The binder covers a mostly helical patch of extracellular metalloproteinase 3, where aromatic and other nonpolar side chains lie alongside acidic ones and a short loop. It is a minibinder of 78 residues that meets this surface with its first two helices and the loop between them.

Target sequence: MPATDALPNVDAQEPPLTKTEREICKAYGGWGSFMQSMGLKPWESDDAEEGKAIIAAFASDKEEEDKTANKTSNANSGAGRG

Starting binder: SMREFVRNMIGRVRNILENNKRRGIPVTPPLYISLSSILTKLLIYAIRIGDEESIRQIIELMIMATERYIEMLRKANN

The predicted pose of the binder on its target:
Amino acid sequence: MPATDALPNVDAQEPPLTKTEREICKAYGGWGSFMQSMGLKPWESDDAEEGKAIIAAFASDKEEEDKTANKTSNANSGAGRG
Amino acid sequence: SMREFVRNMIGRVRNILENNKRRGIPVTPPLYISLSSILTKLLIYAIRIGDEESIRQIIELMIMATERYIEMLRKANN
Repeated sequence: MPATDALPNVDAQEPPLTKTEREICKAYGGWGSFMQSMGLKPWESDDAEEGKAIIAAFASDKEEEDKTANKTSNANSGAGRG
Repeated sequence: SMREFVRNMIGRVRNILENNKRRGIPVTPPLYISLSSILTKLLIYAIRIGDEESIRQIIELMIMATERYIEMLRKANN
């Protein structure tokens, strides 16, 4: 359950993310940490748009790798937990 | 097109590194890994399409990212 309401409340500014984007976001320690790593401020609209574009590009890169290596694997190979 | 994708992504990576520099934010390990992965793929694409300017710019960004990552490691060491 995503019940992390840490200080500051930058995670409430998280845009809609795909599953892959959320996984990448977690690798950085959350949306606020991700935005900090990119030198961006999550509370500024221009920066939030740029951050979403960046994570979308990282996710697209990751998904492209998966498709190239394994187009149609068993659905269970990358899943398991709901 | 592939040319548009490569050139758009070059601009985005450059903006990330410039924002980091402007804000005094180090190139952290997860960022360096992400940038290295995407820059390597962009380089492969640029070579395939023969876009010499993109190749040069991608190599420049790889060097910039590496230099800033090494700078971060030196600060963590000291």

All structures and outcomes here are computed predictions, and none has been checked by experiment. Each candidate is made from the incumbent, the best design so far, and compared with it. Mutations always refer to the binder.

## Candidate 1

Q: In helix 1, Ile16 rests against target Met38 and Ile54, while Asn19 and Arg23 touch target Gly39. Is there any binding benefit from Ile16Phe, Asn19Thr and Arg23Trp?

A: None. The set is a large predicted liability, and the starting design stays. The candidate has no reliable placement on the target, so its contacts are unknown. The added rings may crowd the interface.

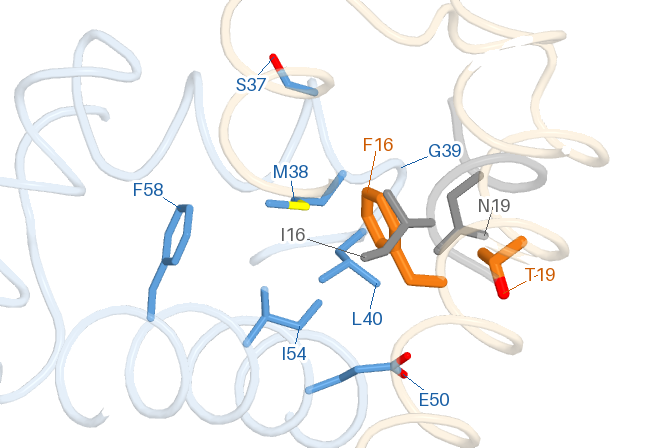
Ile16Phe and Asn19Thr, with old side chains in gray, new ones in orange, and target residues including Met38, Gly39 and Ile54 in blue. Only one of the repeated predictions is pictured each time, with dashes for its possible hydrogen bonds; the description keeps to bonds found in a majority of the models.

## Candidate 2

Q: Binder Ile16 touches nonpolar side chains, Arg23 sits near the like charge of target Lys41, and the binder's own Lys41, in helix 2, forms a salt bridge with target Asp61. Is binding diminished by Ile16Asn, Arg23Glu and Lys41Leu?

A: Yes, predicted binding is greatly diminished, and the set is dropped. No dependable complex emerges. Losing a nonpolar contact and a salt bridge plausibly outweighs any relief of repulsion.

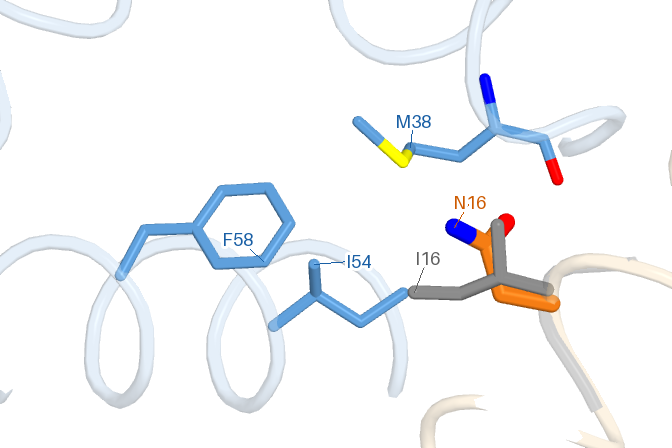
Ile16Asn laid onto the incumbent's pose, near target Met38, Ile54 and Phe58.

## Candidate 3

Q: Lys41Gln alone replaces the lysine paired with target Asp61. Does binding survive intact?

A: No, it is predicted to weaken sharply, leaving the binder's position uncertain. Lysine stays. Glutamine can form hydrogen bonds but carries no charge, which suggests that the attraction to Asp61 matters.

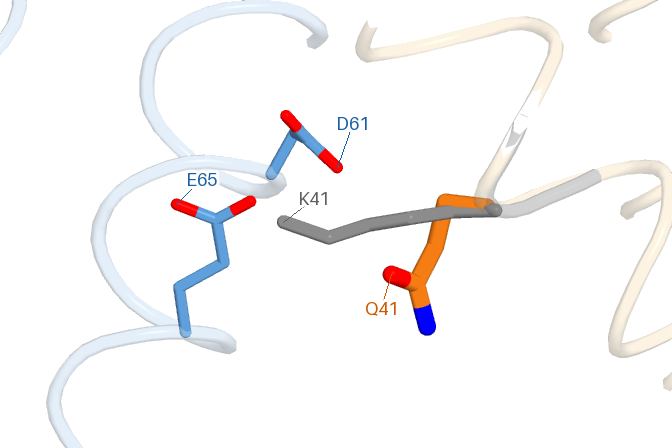
Lys41Gln laid onto the incumbent's pose, near target Asp61 and Glu65.

## Candidate 4

Q: Along helix 1, Met9 touches target Ala57, Asn20 hydrogen-bonds to the backbone of target Ser37, and Arg23 lies against target Gly39. Could Met9Leu, Asn20Arg and Arg23Leu boost affinity?

A: No, they are expected to reduce it severely and are discarded. With no trustworthy pose, the cause is unclear, though a long, charged arginine may fit poorly at position 20.

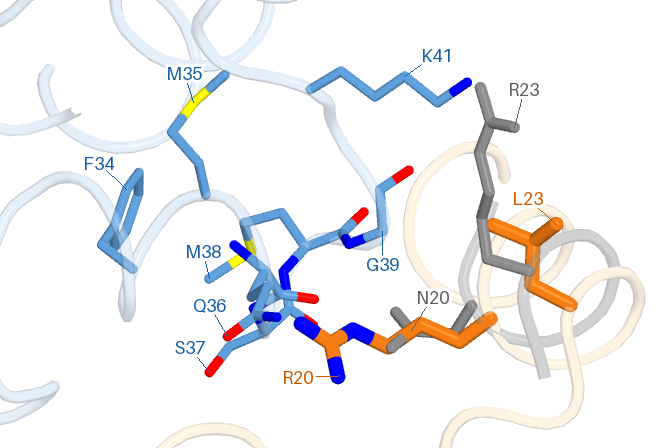
Asn20Arg and Arg23Leu laid onto the incumbent's pose, near target Ser37, Met38, Gly39 and Lys41.

## Candidate 5

Q: In helix 1, Asn15 makes no steady contact and Ile16 meets target Met38 and Ile54. In helix 2, Ser34 hydrogen-bonds to target Tyr28 and touches target Phe58. Would ordering Asn15Ser, Ile16Met and Ser34Thr give me a better binder?

A: No, a much worse one by prediction, so the incumbent stands. There is no settled pose to explain why. Threonine branches next to the backbone, which might strain helix 2 or crowd the target's rings.

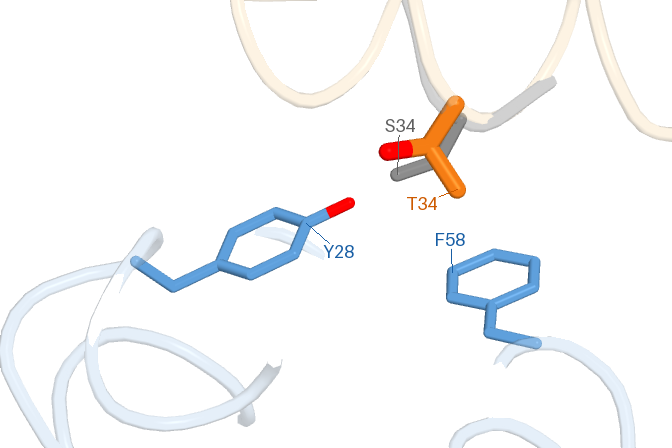
Ser34Thr laid onto the incumbent's pose, near target Tyr28 and Phe58.

## Candidate 6

Q: Asn20 bonds to the backbone of target Ser37, and binder Lys41 pairs with target Asp61. Is Asn20Leu with Lys41Arg harmful or helpful?

A: Helpful, according to the prediction, and both mutations are carried forward. Leu20 trades the hydrogen bond for contact with target Met38. Arg41 keeps the salt bridge and also reaches target Glu64, while binder Leu31 gains contact with target Phe58. Better nonpolar packing and a longer positive side chain may both contribute.

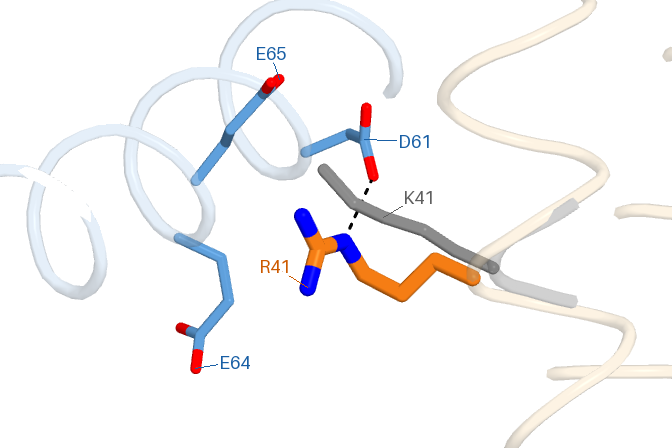
Lys41Arg with target Asp61, Glu64 and Glu65.

## Candidate 7

Q: Ile38, in helix 2, sits against target Ala57, Phe58 and Asp61. Does Ile38Leu bring any binding benefit?

A: Yes, a predicted benefit, and it joins the incumbent. Leu38 still meets Phe58 and Asp61 but loses Ala57, so the contacts do not explain the gain. Leucine's greater preference for helices may help.

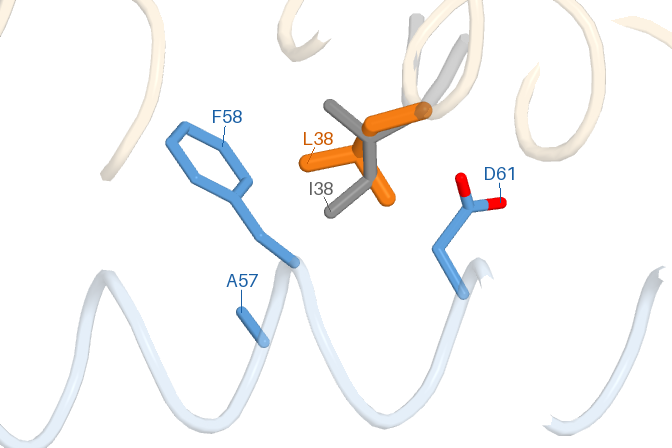
Ile38Leu with target Ala57, Phe58 and Asp61.

## Candidate 8

Q: Arg12, in helix 1, forms a salt bridge with target Glu50 and touches target Ala53 and Ile54. Binder Ile16 also meets Ile54, and Pro30, in helix 2, lies against target Tyr28 and bonds to it through the backbone. Do Arg12Tyr, Ile16Glu and Pro30Gln diminish binding?

A: Yes, modelled binding falls steeply, with no credible pose, and none is kept. Removing the salt bridge and placing a charge beside nonpolar Ile54 are both plausible causes.

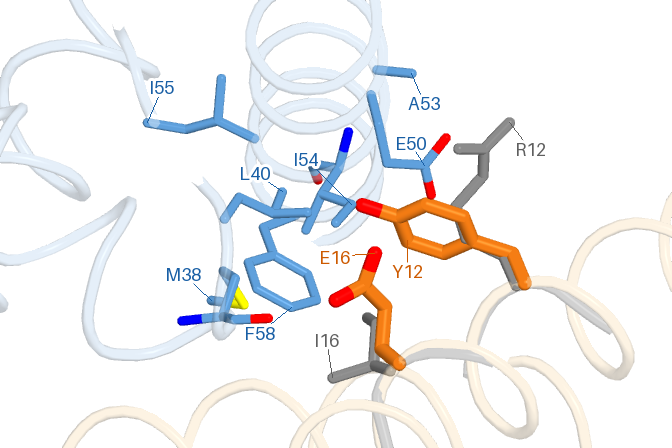
Arg12Tyr and Ile16Glu laid onto the incumbent's pose, near target Met38, Glu50, Ala53 and Ile54.

## Candidate 9

Q: Asn8, in helix 1, has no steady partner, the loop's Thr28 grazes target Tyr28 and Ser37, and Ser34 bonds to that tyrosine. Does binding survive Asn8Ser, Thr28Ile and Ser34Asp intact?

A: Yes, and it is predicted to improve, making this the incumbent. Ile28 now rests on target Tyr28, Asp34 preserves the hydrogen bond and the contact with target Phe58, and Ser8 remains unpartnered. Fuller cover of the tyrosine ring or a charged acceptor for its hydroxyl could account for the gain.

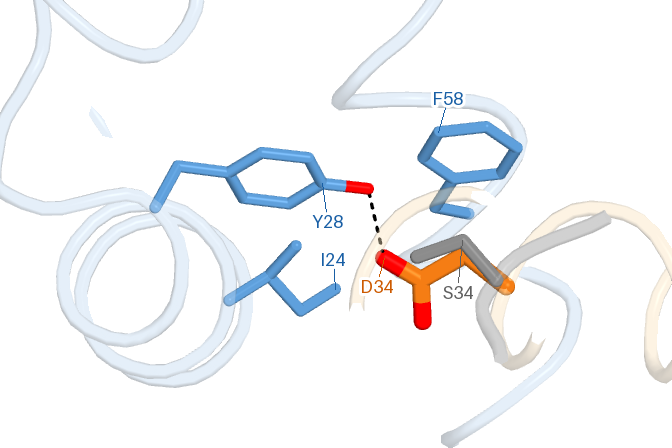
Ser34Asp with target Ile24, Tyr28 and Phe58.

## Candidate 10

Q: Arg23 now hydrogen-bonds to the backbone of target Gly39, and Asp34 to target Tyr28. Could Arg23Leu and Asp34Thr boost affinity?

A: No, computed binding drops heavily, and the incumbent remains. The candidate cannot be placed reliably. Each mutation has appeared in an earlier losing set and may cost a hydrogen bond, but neither is tested alone.

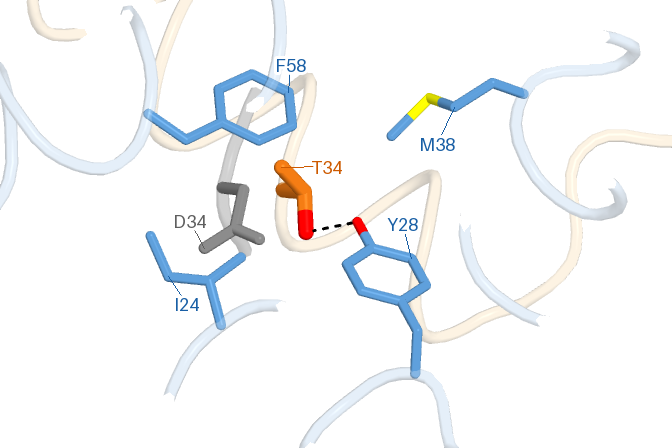
Asp34Thr with target Ile24, Tyr28, Met38 and Phe58.

## Candidate 11

Q: Pro30 touches target Ala27 and Tyr28, with a backbone hydrogen bond to the latter. Would ordering Pro30Val give me a better binder?

A: No, a roughly equivalent one by prediction, so proline stays. Val30 retains the packing against Tyr28 without the other contacts, suggesting that a nonpolar group beside the ring is enough here.

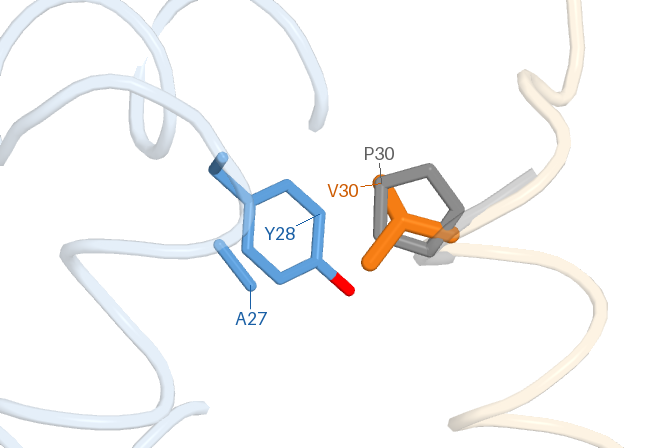
Pro30Val with target Ala27 and Tyr28.

## Candidate 12

Q: Ile16 touches target Ile54, while Ile33 in helix 2 and Met64 in helix 3 have no steady target contact. Are Ile16Leu, Ile33Lys and Met64Glu harmful or helpful?

A: Helpful, as modelled, and all three enter the incumbent. Leu16 leans on target Met38 instead of Ile54, while binder Lys33 and Glu64 still lack steady contacts. Leucine may fit this nonpolar spot better, or the new charges may favor the binder's own fold.

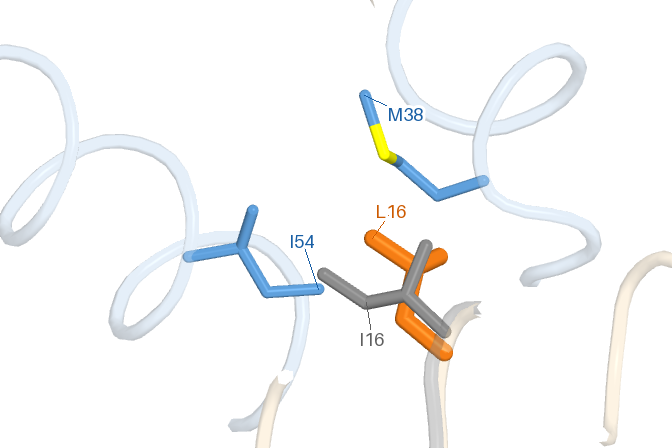
Ile16Leu with target Met38 and Ile54.

## Candidate 13

Q: Asn19 hydrogen-bonds to the backbone of target Met38 and Gly39, Leu20 rests on that methionine, and Asp34 bonds to target Tyr28. Is there any binding benefit from Asn19Ile, Leu20Tyr and Asp34Trp?

A: None. They are a severe predicted liability and are rejected. No convincing pose is found. Isoleucine cannot make asparagine's side-chain hydrogen bonds, and the new rings may be too bulky.

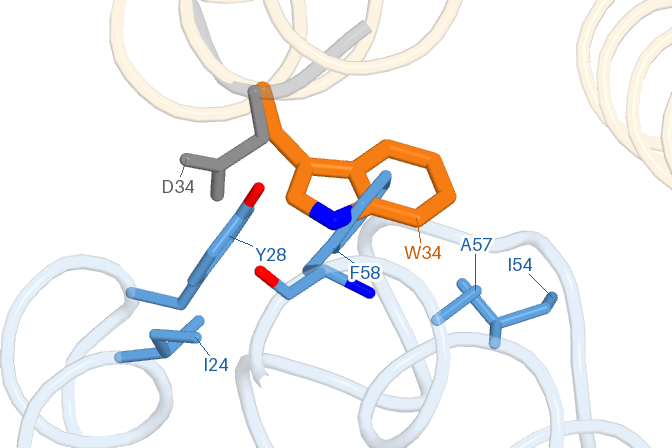
Asp34Trp laid onto the incumbent's pose, near target Tyr28, Ile54 and Phe58.

## Candidate 14

Q: Asn19 bonds to the target's backbone, Leu31 in helix 2 nestles among target Tyr28, Met38 and Phe58, and binder Leu38 also touches Phe58. Is binding diminished by Asn19Ala, Leu31Ile and Leu38Val?

A: Yes, drastically in the prediction, and the incumbent holds. The pose is unresolved, but lost hydrogen bonds or a poorer fit around Phe58 could be responsible.

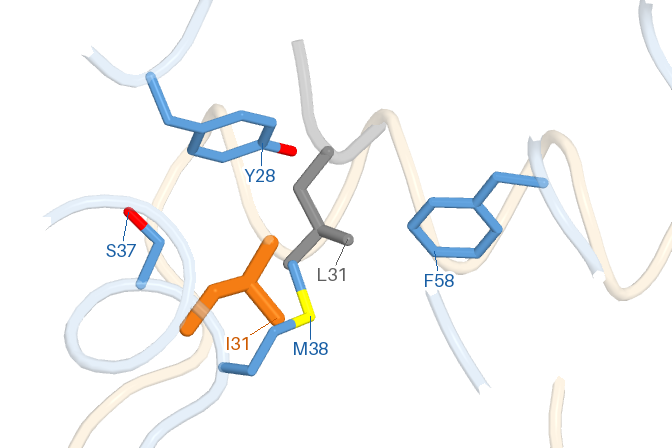
Leu31Ile with target Tyr28, Ser37, Met38 and Phe58.

## Candidate 15

Q: Met9 now only brushes target Ala57. Arg41 engages both the charge and the backbone of target Asp61 and touches target Glu64. Does binding survive Met9Phe and Arg41Lys intact?

A: No, modelled binding weakens, so neither is kept. Lys41 holds Asp61 but loses Glu64. Binder Phe9 and Leu38 gain contact with target Ala57, Leu38 with target Asp61, and Pro30 with target Ala27, so added contacts do not guarantee improvement. Arginine's reach may matter, although phenylalanine could share the blame.

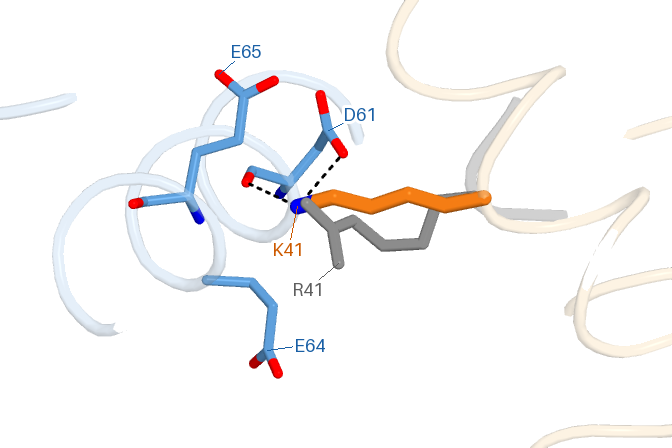
Arg41Lys with target Asp61, Glu64 and Glu65.

## Candidate 16

Q: In helix 2, Pro30 lies against target Tyr28 and Leu35 against target Phe58. Could Pro30Leu and Leu35Ile boost affinity?

A: No, it is expected to stay about level, and the incumbent is retained. Leu30 touches target Ala27 and Tyr28 without the backbone hydrogen bond, and Ile35 still meets Phe58. Both sites seem to tolerate these nonpolar swaps.

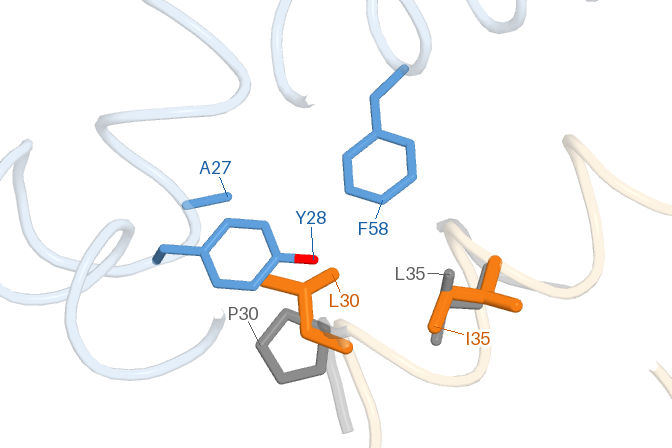
Pro30Leu and Leu35Ile with target Ala27, Tyr28 and Phe58.

## Candidate 17

Q: Arg41 forms a salt bridge with target Asp61 and extends to target Glu64. Is Arg41Asn harmful or helpful?

A: Harmful, by prediction, so arginine stays. Asn41 hardly reaches either acid, and a new hydrogen bond from binder Tyr45 to target Glu64 does not compensate. As with glutamine, the missing positive charge is the likely cause.

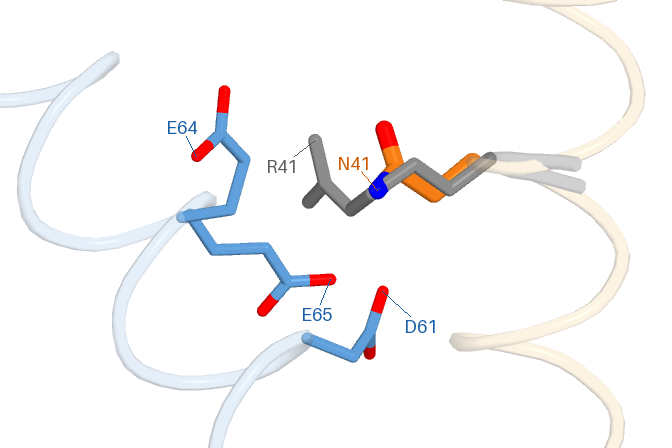
Arg41Asn with target Asp61, Glu64 and Glu65.

## What the target wants

The best design is candidate 12, which has a confidently modelled interface and is predicted to bind far better than the start. It carries Asn8Ser, Ile16Leu, Asn20Leu, Thr28Ile, Ile33Lys, Ser34Asp, Ile38Leu, Lys41Arg and Met64Glu.

Final binder: SMREFVRSMIGRVRNLLENLKRRGIPVIPPLYKDLSSLLTRLLIYAIRIGDEESIRQIIELMIEATERYIEMLRKANN

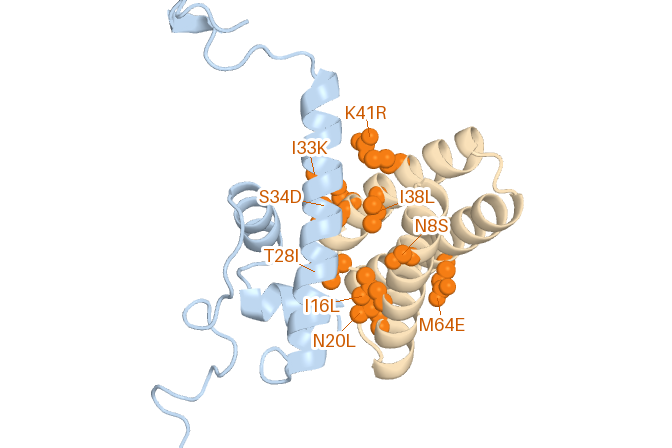
The final complex, with the target in pale blue, the binder in pale orange, and side chains that differ from the start as orange spheres.

The predictions most clearly favor a long, positive side chain at binder position 41, probably best as arginine, facing target Asp61, and leucine over isoleucine at position 38, against target Phe58. Single mutations support both the charge and the leucine.

Grouped mutations give less certain support for leucines at binder positions 16 and 20 against target Met38, and for isoleucine at 28 and a small hydrogen-bond acceptor such as aspartate at 34 beside target Tyr28. The favored interface also keeps binder Arg12 paired with target Glu50, Asn19 and Arg23 bonded to the target's backbone around Gly39, binder Ser37 bonded to target Asp61, and Leu31 against the target's aromatic rings. Binder positions 30 and 35 accept the nonpolar alternatives tried, without gain.

The predictions argue against a neutral residue at binder position 41. More tentatively, they disfavor polar or aromatic residues and methionine at 16, arginine or tyrosine at 20, threonine or tryptophan at 34, valine at 38, and replacing Arg12, Asn19, Arg23 or Leu31.